# Nanobody variants against a Flavobacteriaceae shikimate kinase

The target was shikimate kinase from Flavobacteriaceae: MKIFLCGYMGSGKSVVAKRLAEKLKFPLIDIDDQIALIEHKSIPEIFKSRGELFFRKRENQVLQDVLEDPASLLISLGGGTPCYANNLEMILNGKDSVLIYLKASVGFLTNRLASEKDTRPLISHLKSDEDLEDFIRKHLFERSYYYNQAHWKIPVEGKDIDSIVDEIIENLK

The starting nanobody, numbered sequentially along its chain, was: QLQLVESGGGLVQAGGSMRLSCAASRNDFILMMGWHRQAPGKQRELVAKIFLRLTSYADSVKGRFTISRDNTKNTVYLQMNSLKVEDTAVYYCAAYNTNIRKTYWGQGTQVTVSS

Computed backbone of the complex, before any changes:
């Protein structure tokens, strides 16, 4: 069984993925972390030295390999992963594959990301909360076309991590 | 407890070949595995990594070294060809567990390339 998590930055996907993997006893694969590990470079360094096309090819290759592996795996996708190449199609059509979208509103994401702005390259240059909200609204709108094709969509606002994880586990039954 | 056991090191003439092996004590996880090396007086450096079918090599060994694995034996290999004196080092097997963000190391095996 393959369980894929997608969601916008600030949705809590990484924390949910870790807790869910612990409860299911599934190996957790973070696509961005695996690419950074195999390349021995941070994601920004890969983009700078090898380019975005190289990164997207590696991303696609990892997804193919994960889907072909017989083990049960929990996979945390990068925010852009569903949006490129045939990645979404491969995930949705994969044998024993489920894609779960951790859904959050623009307002919720803006509030959460405001304190993380300096550490995230995509938003570090935005000067005001209004600029941040406008960027998130546009960027999430573009990505939501892909995210909303997920097999399951789980709203995360107003829920603690354990509640989200329990809801996911219950839906897998 | 994940344990890594290296074998295959020793003395070899420059231009020669050698194959290192590393057996992992568990086969219930998919792990990124790799080889690092440490020459006397130098810092440990990456040599090669393998994750599923994906491989990555340090520039100094590209075209000479090949990393591979046997999932049925839970073993990773490093085939070293066209060896140079500069390849003399202790070679360490590594496994990377991303669930707990931990790297496991073997004890190391000495590779000595004589001119």
């Amino acid at each position: 069984m393959k369980i894929f998590l997608c969601g916008y930055m600030g949705s809590g996907k990484s924390v949910v993925a870790k807790r869910l993997a612990e409860k299911l006893k599934f190996p957790l694969i973070d696509i961005d972390d695996q690419i950074a590990l195999i390349e021995h470079k941070s994601i920004p360094e890969i983009f700078k030295s090898r380019g975005e096309l190289f990164f997207r090819k590696r991303e696609n290759q990892v997804l193919q390999d994960v889907l072909e592996d017989p083990a049960s795996l929990l996979i945390s996708l990068g925010g852009g992963t569903p949006c490129y190449a045939n990645n979404l199609e491969m995930i949705l059509n994969g044998k024993d594959s489920v894609l779960i979208y951790l859904k959050a509103s623009v307002g919720f994401l803006t509030n959460r990301l405001a304190s993380e702005k300096d550490t995230r390259p995509l938003i570090s240059h935005l000067k005001s909360d209004e600029d941040l909200e406008d960027f998130i609204r546009k960027h999430l709108f573009e990505r939501s076309y892909y995210y909303n094709q997920a097999h399951w969509k789980i709203p995360v606002e107003g829920k603690d991590i354990d509640s989200i994880v329990d809801e996911i586990i219950e839906n897998l039954k | 407890q994940l344990q890594l056991v290296e074998s295959g090191g020793g003395l070899v003439q420059a231009g020669g070949s050698m194959r290192l092996s590393c057996a992992a004590s568990r086969n219930d996880f998919i792990l990124m595995m790799g080889w690092h090396r440490q020459a006397p007086g130098k810092q440990r450096e990456l040599v090669a990594k393998i994750f599923l079918r994906l491989t990555s090599y340090a520039d100094s060994v590209k075209g000479r070294f090949t990393i591979s694995r046997d999932n049925t034996k839970n073993t990773v290999y490093l085939q070293m060809n066209s060896l140079k004196v500069e390849d003399t080092a202790v070679y360490y097997c590594a496994a990377y567990n991303t669930n707990i963000r931990k790297t496991y190391w073997g004890q190391g095996t000495q590779v000595t390339v004589s001119s």

Every structure and effect on binding described here was computed, not measured.

## The CDRs against the target's helices and strand

The first round changed the binder's F to S at position 51, in CDR2, and was expected to hurt binding. F51 had rested against target I29, Q34 and V62, whereas the variant could not be placed with confidence. Serine was probably too small and polar to cover that patch. The starting design remained the template, the best design so far and the basis for the next substitution.

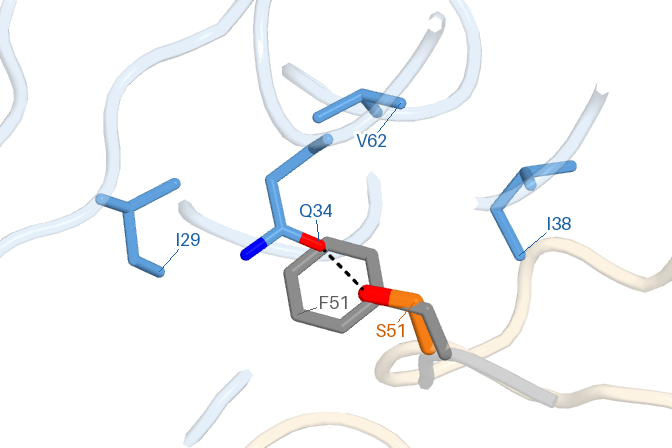
F to S at position 51, with the old side chain gray, the new one orange and target I29, Q34, I38 and V62 blue. Throughout, dashed lines are the polar contacts of just the one model drawn; only those that persist from model to model count as bonds in the text.

In CDR3, N to G at position 99 came out behind in the prediction. N99 had hydrogen-bonded to the target backbone at F26 and L28 and touched P27 and L28. Glycine has no side chain to make those bonds, which may be why no reliable complex emerged.

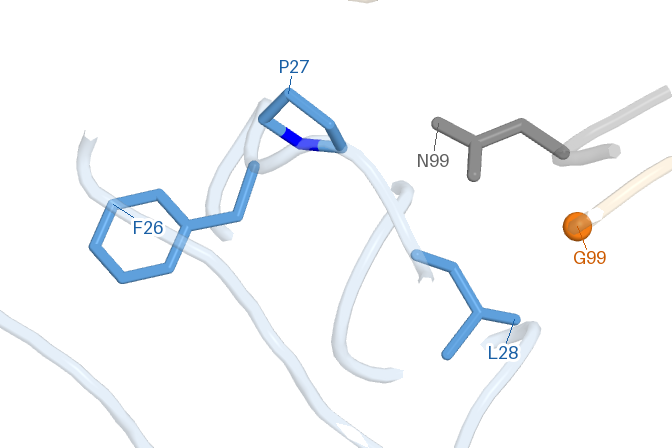
N to G at position 99, beside target F26, P27 and L28.

Changing L to W at position 52, in CDR2, was predicted to diminish binding sharply. The leucine had lain against D65 and V66 on a target helix. The variant's placement was uncertain, but a bulky indole plausibly needed more room than that surface offered.

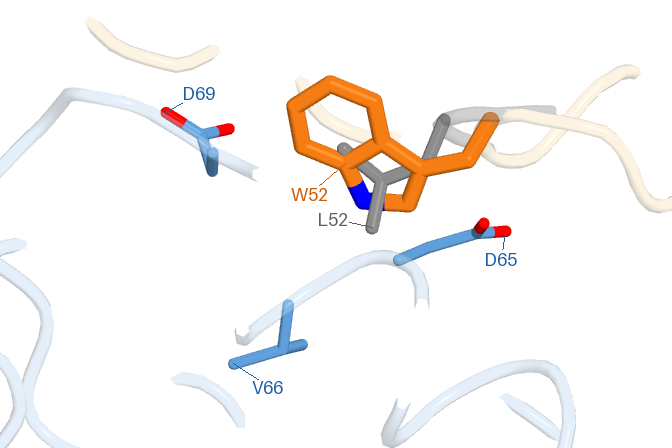
L to W at position 52, with target D65, V66 and D69.

With M to R at position 32, in CDR1, the nanobody was expected to be a much weaker binder. M32 had nestled against target Q34, L37 and I38, and no convincing arrangement appeared with arginine. Burying a charge beside leucine and isoleucine was probably costly.

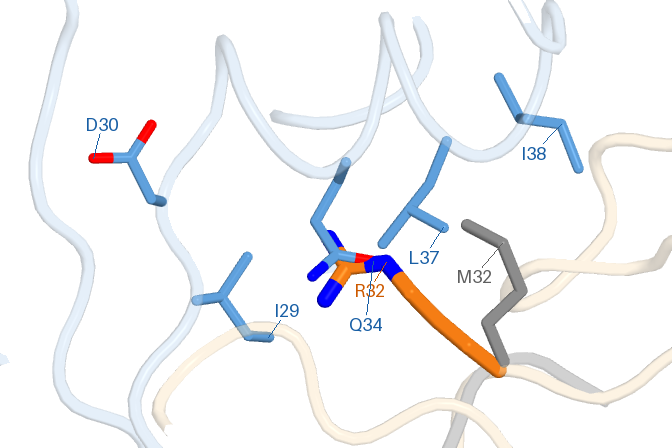
M to R at position 32, overlaid on the template's pose, near target Q34, L37 and I38.

The next round, T to N at position 55 in CDR2, left predicted binding about the same. T55 had only grazed target R58, and asparagine found no lasting partner, suggesting a peripheral position. Binder L31 picked up contacts with target P27 and L73 without a net benefit, and the template was kept.

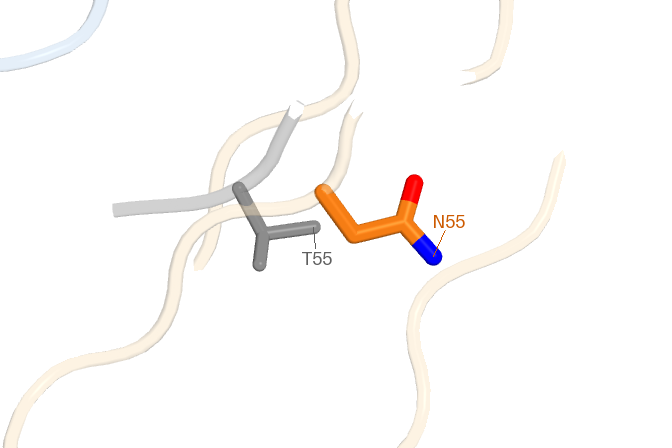
T to N at position 55, with no target residue close enough to draw.

Also in CDR2, K to R at position 49 came out roughly level in the prediction. Both side chains hydrogen-bonded to the backbone of target L37. Arginine exchanged contact with target I38 for a hydrogen bond to H40, while binder Y96 lost touch with target L37. The gains and losses may have cancelled, and K49 stayed.

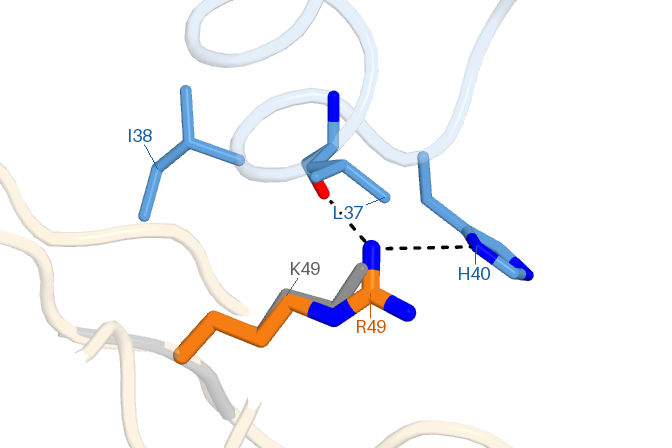
K to R at position 49, alongside target L37, I38 and H40.

Substituting N to M at position 99 made the nanobody less likely to bind, by the model, and left its placement unresolved. Methionine offered bulk but could not reproduce the amide's bonds to the backbone of target F26 and L28. Together with the glycine result, this suggested that hydrogen bonding mattered here.

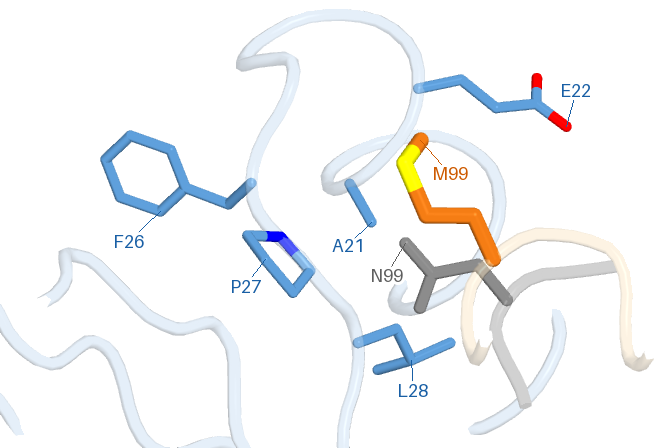
N to M at position 99, near target A21, F26, P27 and L28.

F to Q at position 51 was expected to hurt binding badly. No dependable structure showed what replaced the ring's contacts with target I29, Q34 and V62. Glutamine is longer than serine but still polar, so reach alone apparently could not stand in for a flat hydrophobic face.

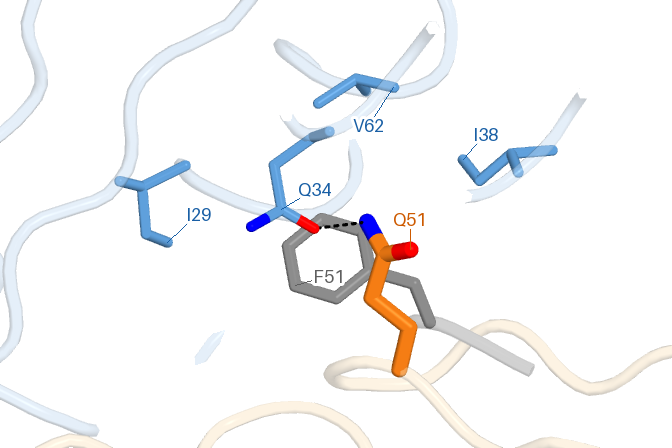
F to Q at position 51, among target I29, Q34, I38 and V62.

M to E at position 32 fell behind the template in the prediction, with no clear binding geometry. Both charges had now fared worse than methionine beside target L37 and I38, pointing to a preference for a nonpolar side chain.

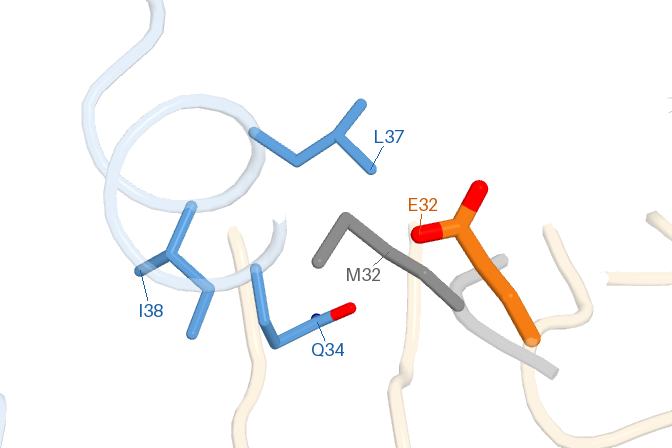
M to E at position 32, with target Q34, L37 and I38.

In CDR2, I to P at position 50 was predicted to diminish binding greatly. I50 had only brushed target I38, so lost contact hardly explained the result, and the variant had no trustworthy placement. Proline restricts the backbone and removes its amide hydrogen, so it may have displaced the neighbouring binder residues K49 and F51.

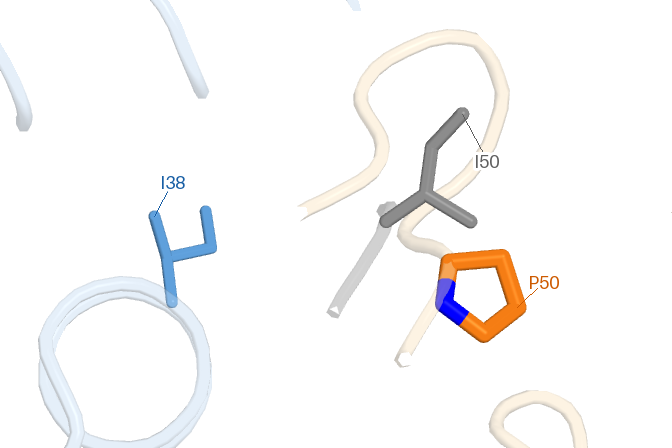
I to P at position 50, next to target I38.

## CDR3 and CDR2 around the target's polar groups

R to K at position 101, in CDR3, was predicted to boost binding. Lysine preserved the salt bridge to target D33. Elsewhere, binder L31 gained contacts with target P27 and L73, while binder M32 and S56 eased away from target I38. The same L31 contacts had appeared earlier without benefit, so the contacts did not clearly explain the gain. This variant became the template.

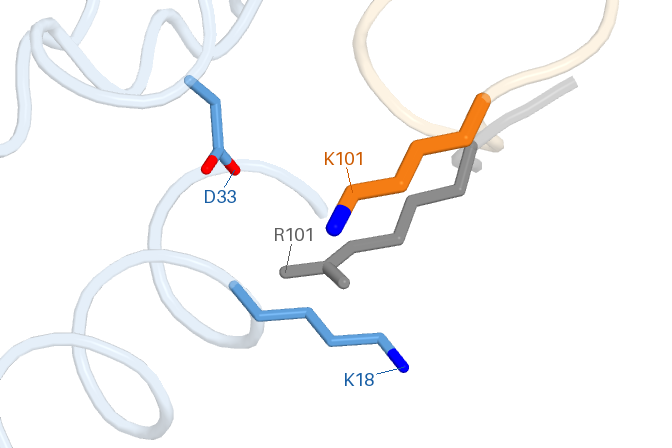
R to K at position 101, with target K18 and D33.

On that template, L to H at position 52 came out far behind in the prediction. Leucine had been touching target D65, V66 and D69, and the histidine variant could not be positioned reliably. As with tryptophan, a rigid ring seemed a poor replacement for a branched aliphatic chain.

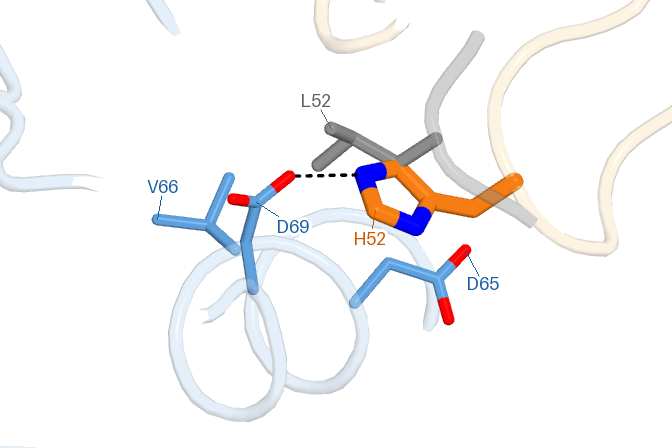
L to H at position 52, beside target D65, V66 and D69.

S to N at position 56, in CDR2, was expected to help. Serine by now scarcely reached target I38, whereas asparagine lay against it and hydrogen-bonded to its backbone, probably thanks to its extra length. Binder M32 regained target I38 and binder T98 settled against target L28, although binder L52 lost target D69. N56 joined K101 in the template.

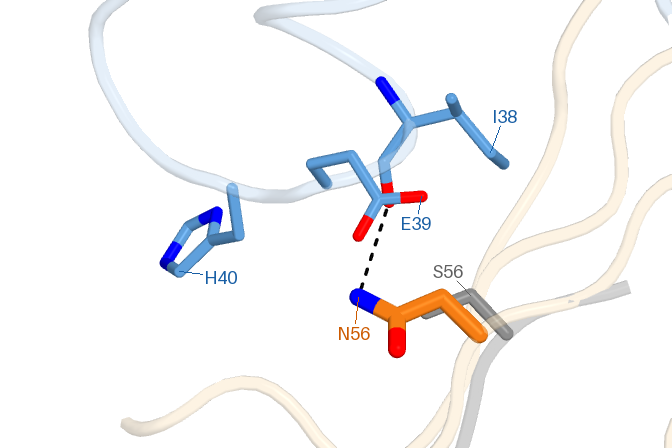
S to N at position 56, near target I38, E39 and H40.

With T to N at position 98, in CDR3, the design was expected to be a much stronger binder. Asparagine gave up threonine's packing against target P27 and L28, kept the hydrogen bond to the L28 backbone and added one to Q34. Linking the target's strand and helix in this way may have accounted for the gain. Binder F51 also reached target I38, while binder N56 stopped leaning on it. The substitution was carried forward.

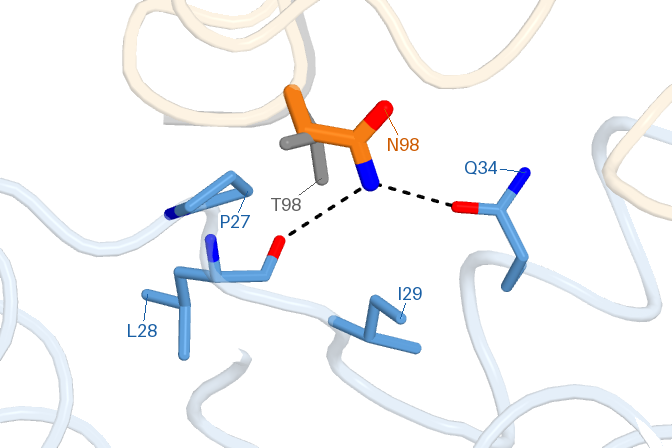
T to N at position 98, among target P27, L28, I29 and Q34.

## The hydrophobic surface from target P27 to I38

In CDR1, L to I at position 31 made binding less likely, by the model. Leucine had spanned target P27, I29 and L73, but isoleucine touched only P27. The two are isomers, so branching closer to the backbone probably cost the side chain its reach.

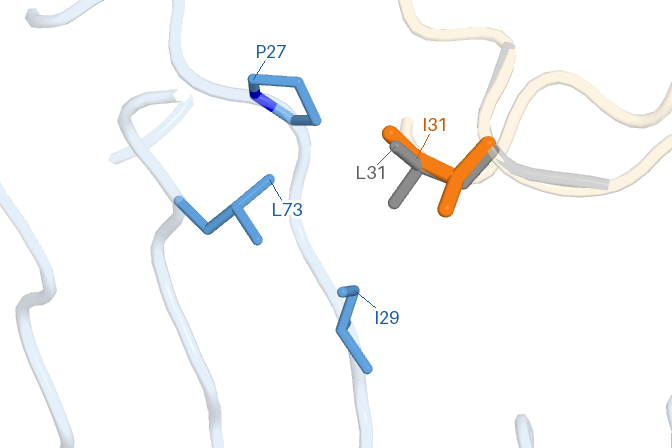
L to I at position 31, with target P27, I29 and L73.

M to Y at position 32 was expected to hurt considerably. Methionine had fitted against target L37 and I38, while tyrosine yielded no well-defined complex. Since tyrosine is uncharged, this position seemed to need a slim, flexible shape as well as neutrality.

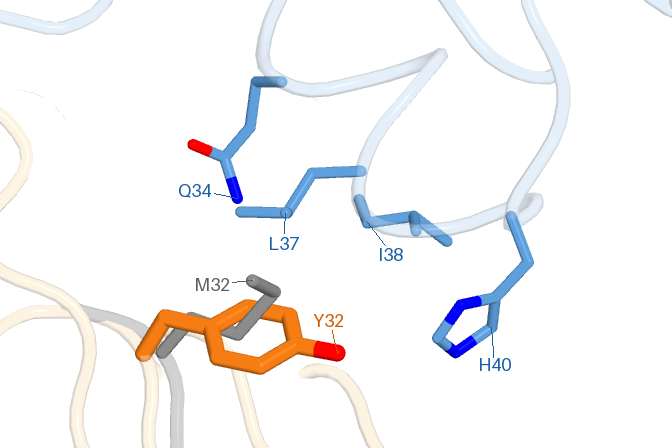
M to Y at position 32, beside target Q34, L37, I38 and H40.

Changing F to Y at position 51 put the design far behind in the prediction. F51 had been surrounded by target I29, Q34, I38 and V62, and adding just a hydroxyl left the binding mode in doubt. That largely nonpolar site may have offered the group neither room nor a well-placed partner.

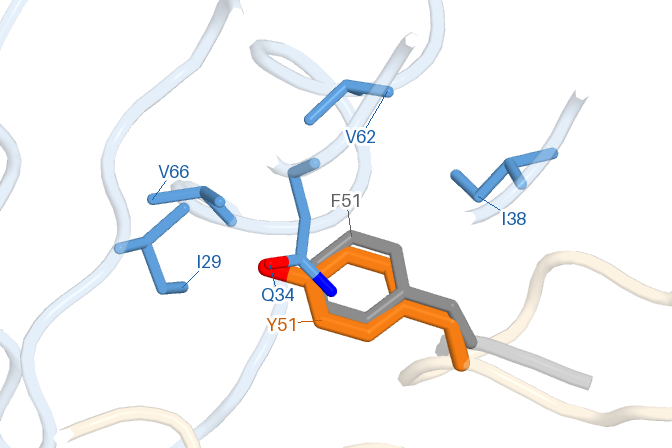
F to Y at position 51, among target I29, Q34, I38, V62 and V66.

In CDR3, Y to S at position 96 was predicted to diminish binding severely, and no credible placement was found. Y96 had contacted only target L37, a contact lost without net harm in the arginine variant at position 49. The ring may therefore also have supported the binder's own loops.

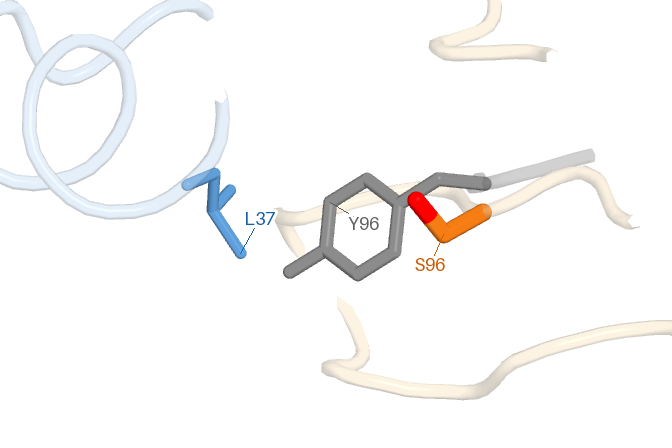
Y to S at position 96, overlaid on the template's pose, with target L37.

## The interface as a whole

The best design combined K101, N56 and N98 and was expected to be a much stronger binder than the start.

Its sequence was: QLQLVESGGGLVQAGGSMRLSCAASRNDFILMMGWHRQAPGKQRELVAKIFLRLTNYADSVKGRFTISRDNTKNTVYLQMNSLKVEDTAVYYCAAYNNNIKKTYWGQGTQVTVSS

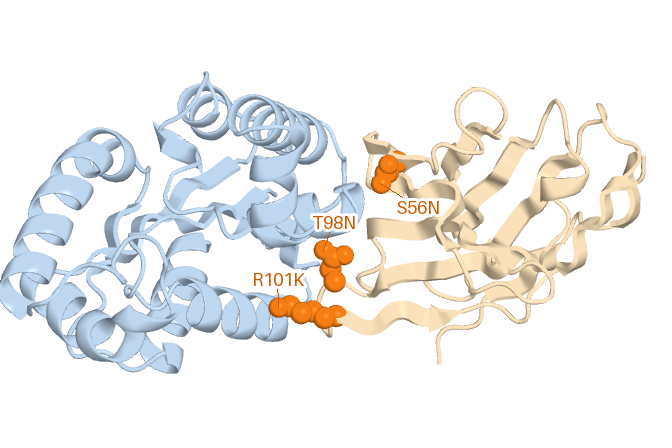
The final complex, with the target pale blue, the binder pale orange and side chains that differ from the start as orange spheres.

The predictions favored a binder with closely fitted hydrophobic side chains: phenylalanine at 51 between target I29, I38 and V62, methionine at 32 and tyrosine at 96 against target L37, and leucines at 31 and 52 against target P27 and V66, respectively.

Around these, they favored polar groups that reached the target's backbone, with asparagine at 56 for I38, at 99 for F26 and L28, and at 98 for L28, where it also bonded to target Q34. Lysine was preferred to arginine at 101, opposite target D33, while either served at 49, and position 55 accepted threonine or asparagine.

The changes to avoid, by the model, were charge or a bulky ring at 32, polar groups at 51, aromatic rings at 52, proline at 50, isoleucine at 31, and loss of the amide at 99 or the ring at 96.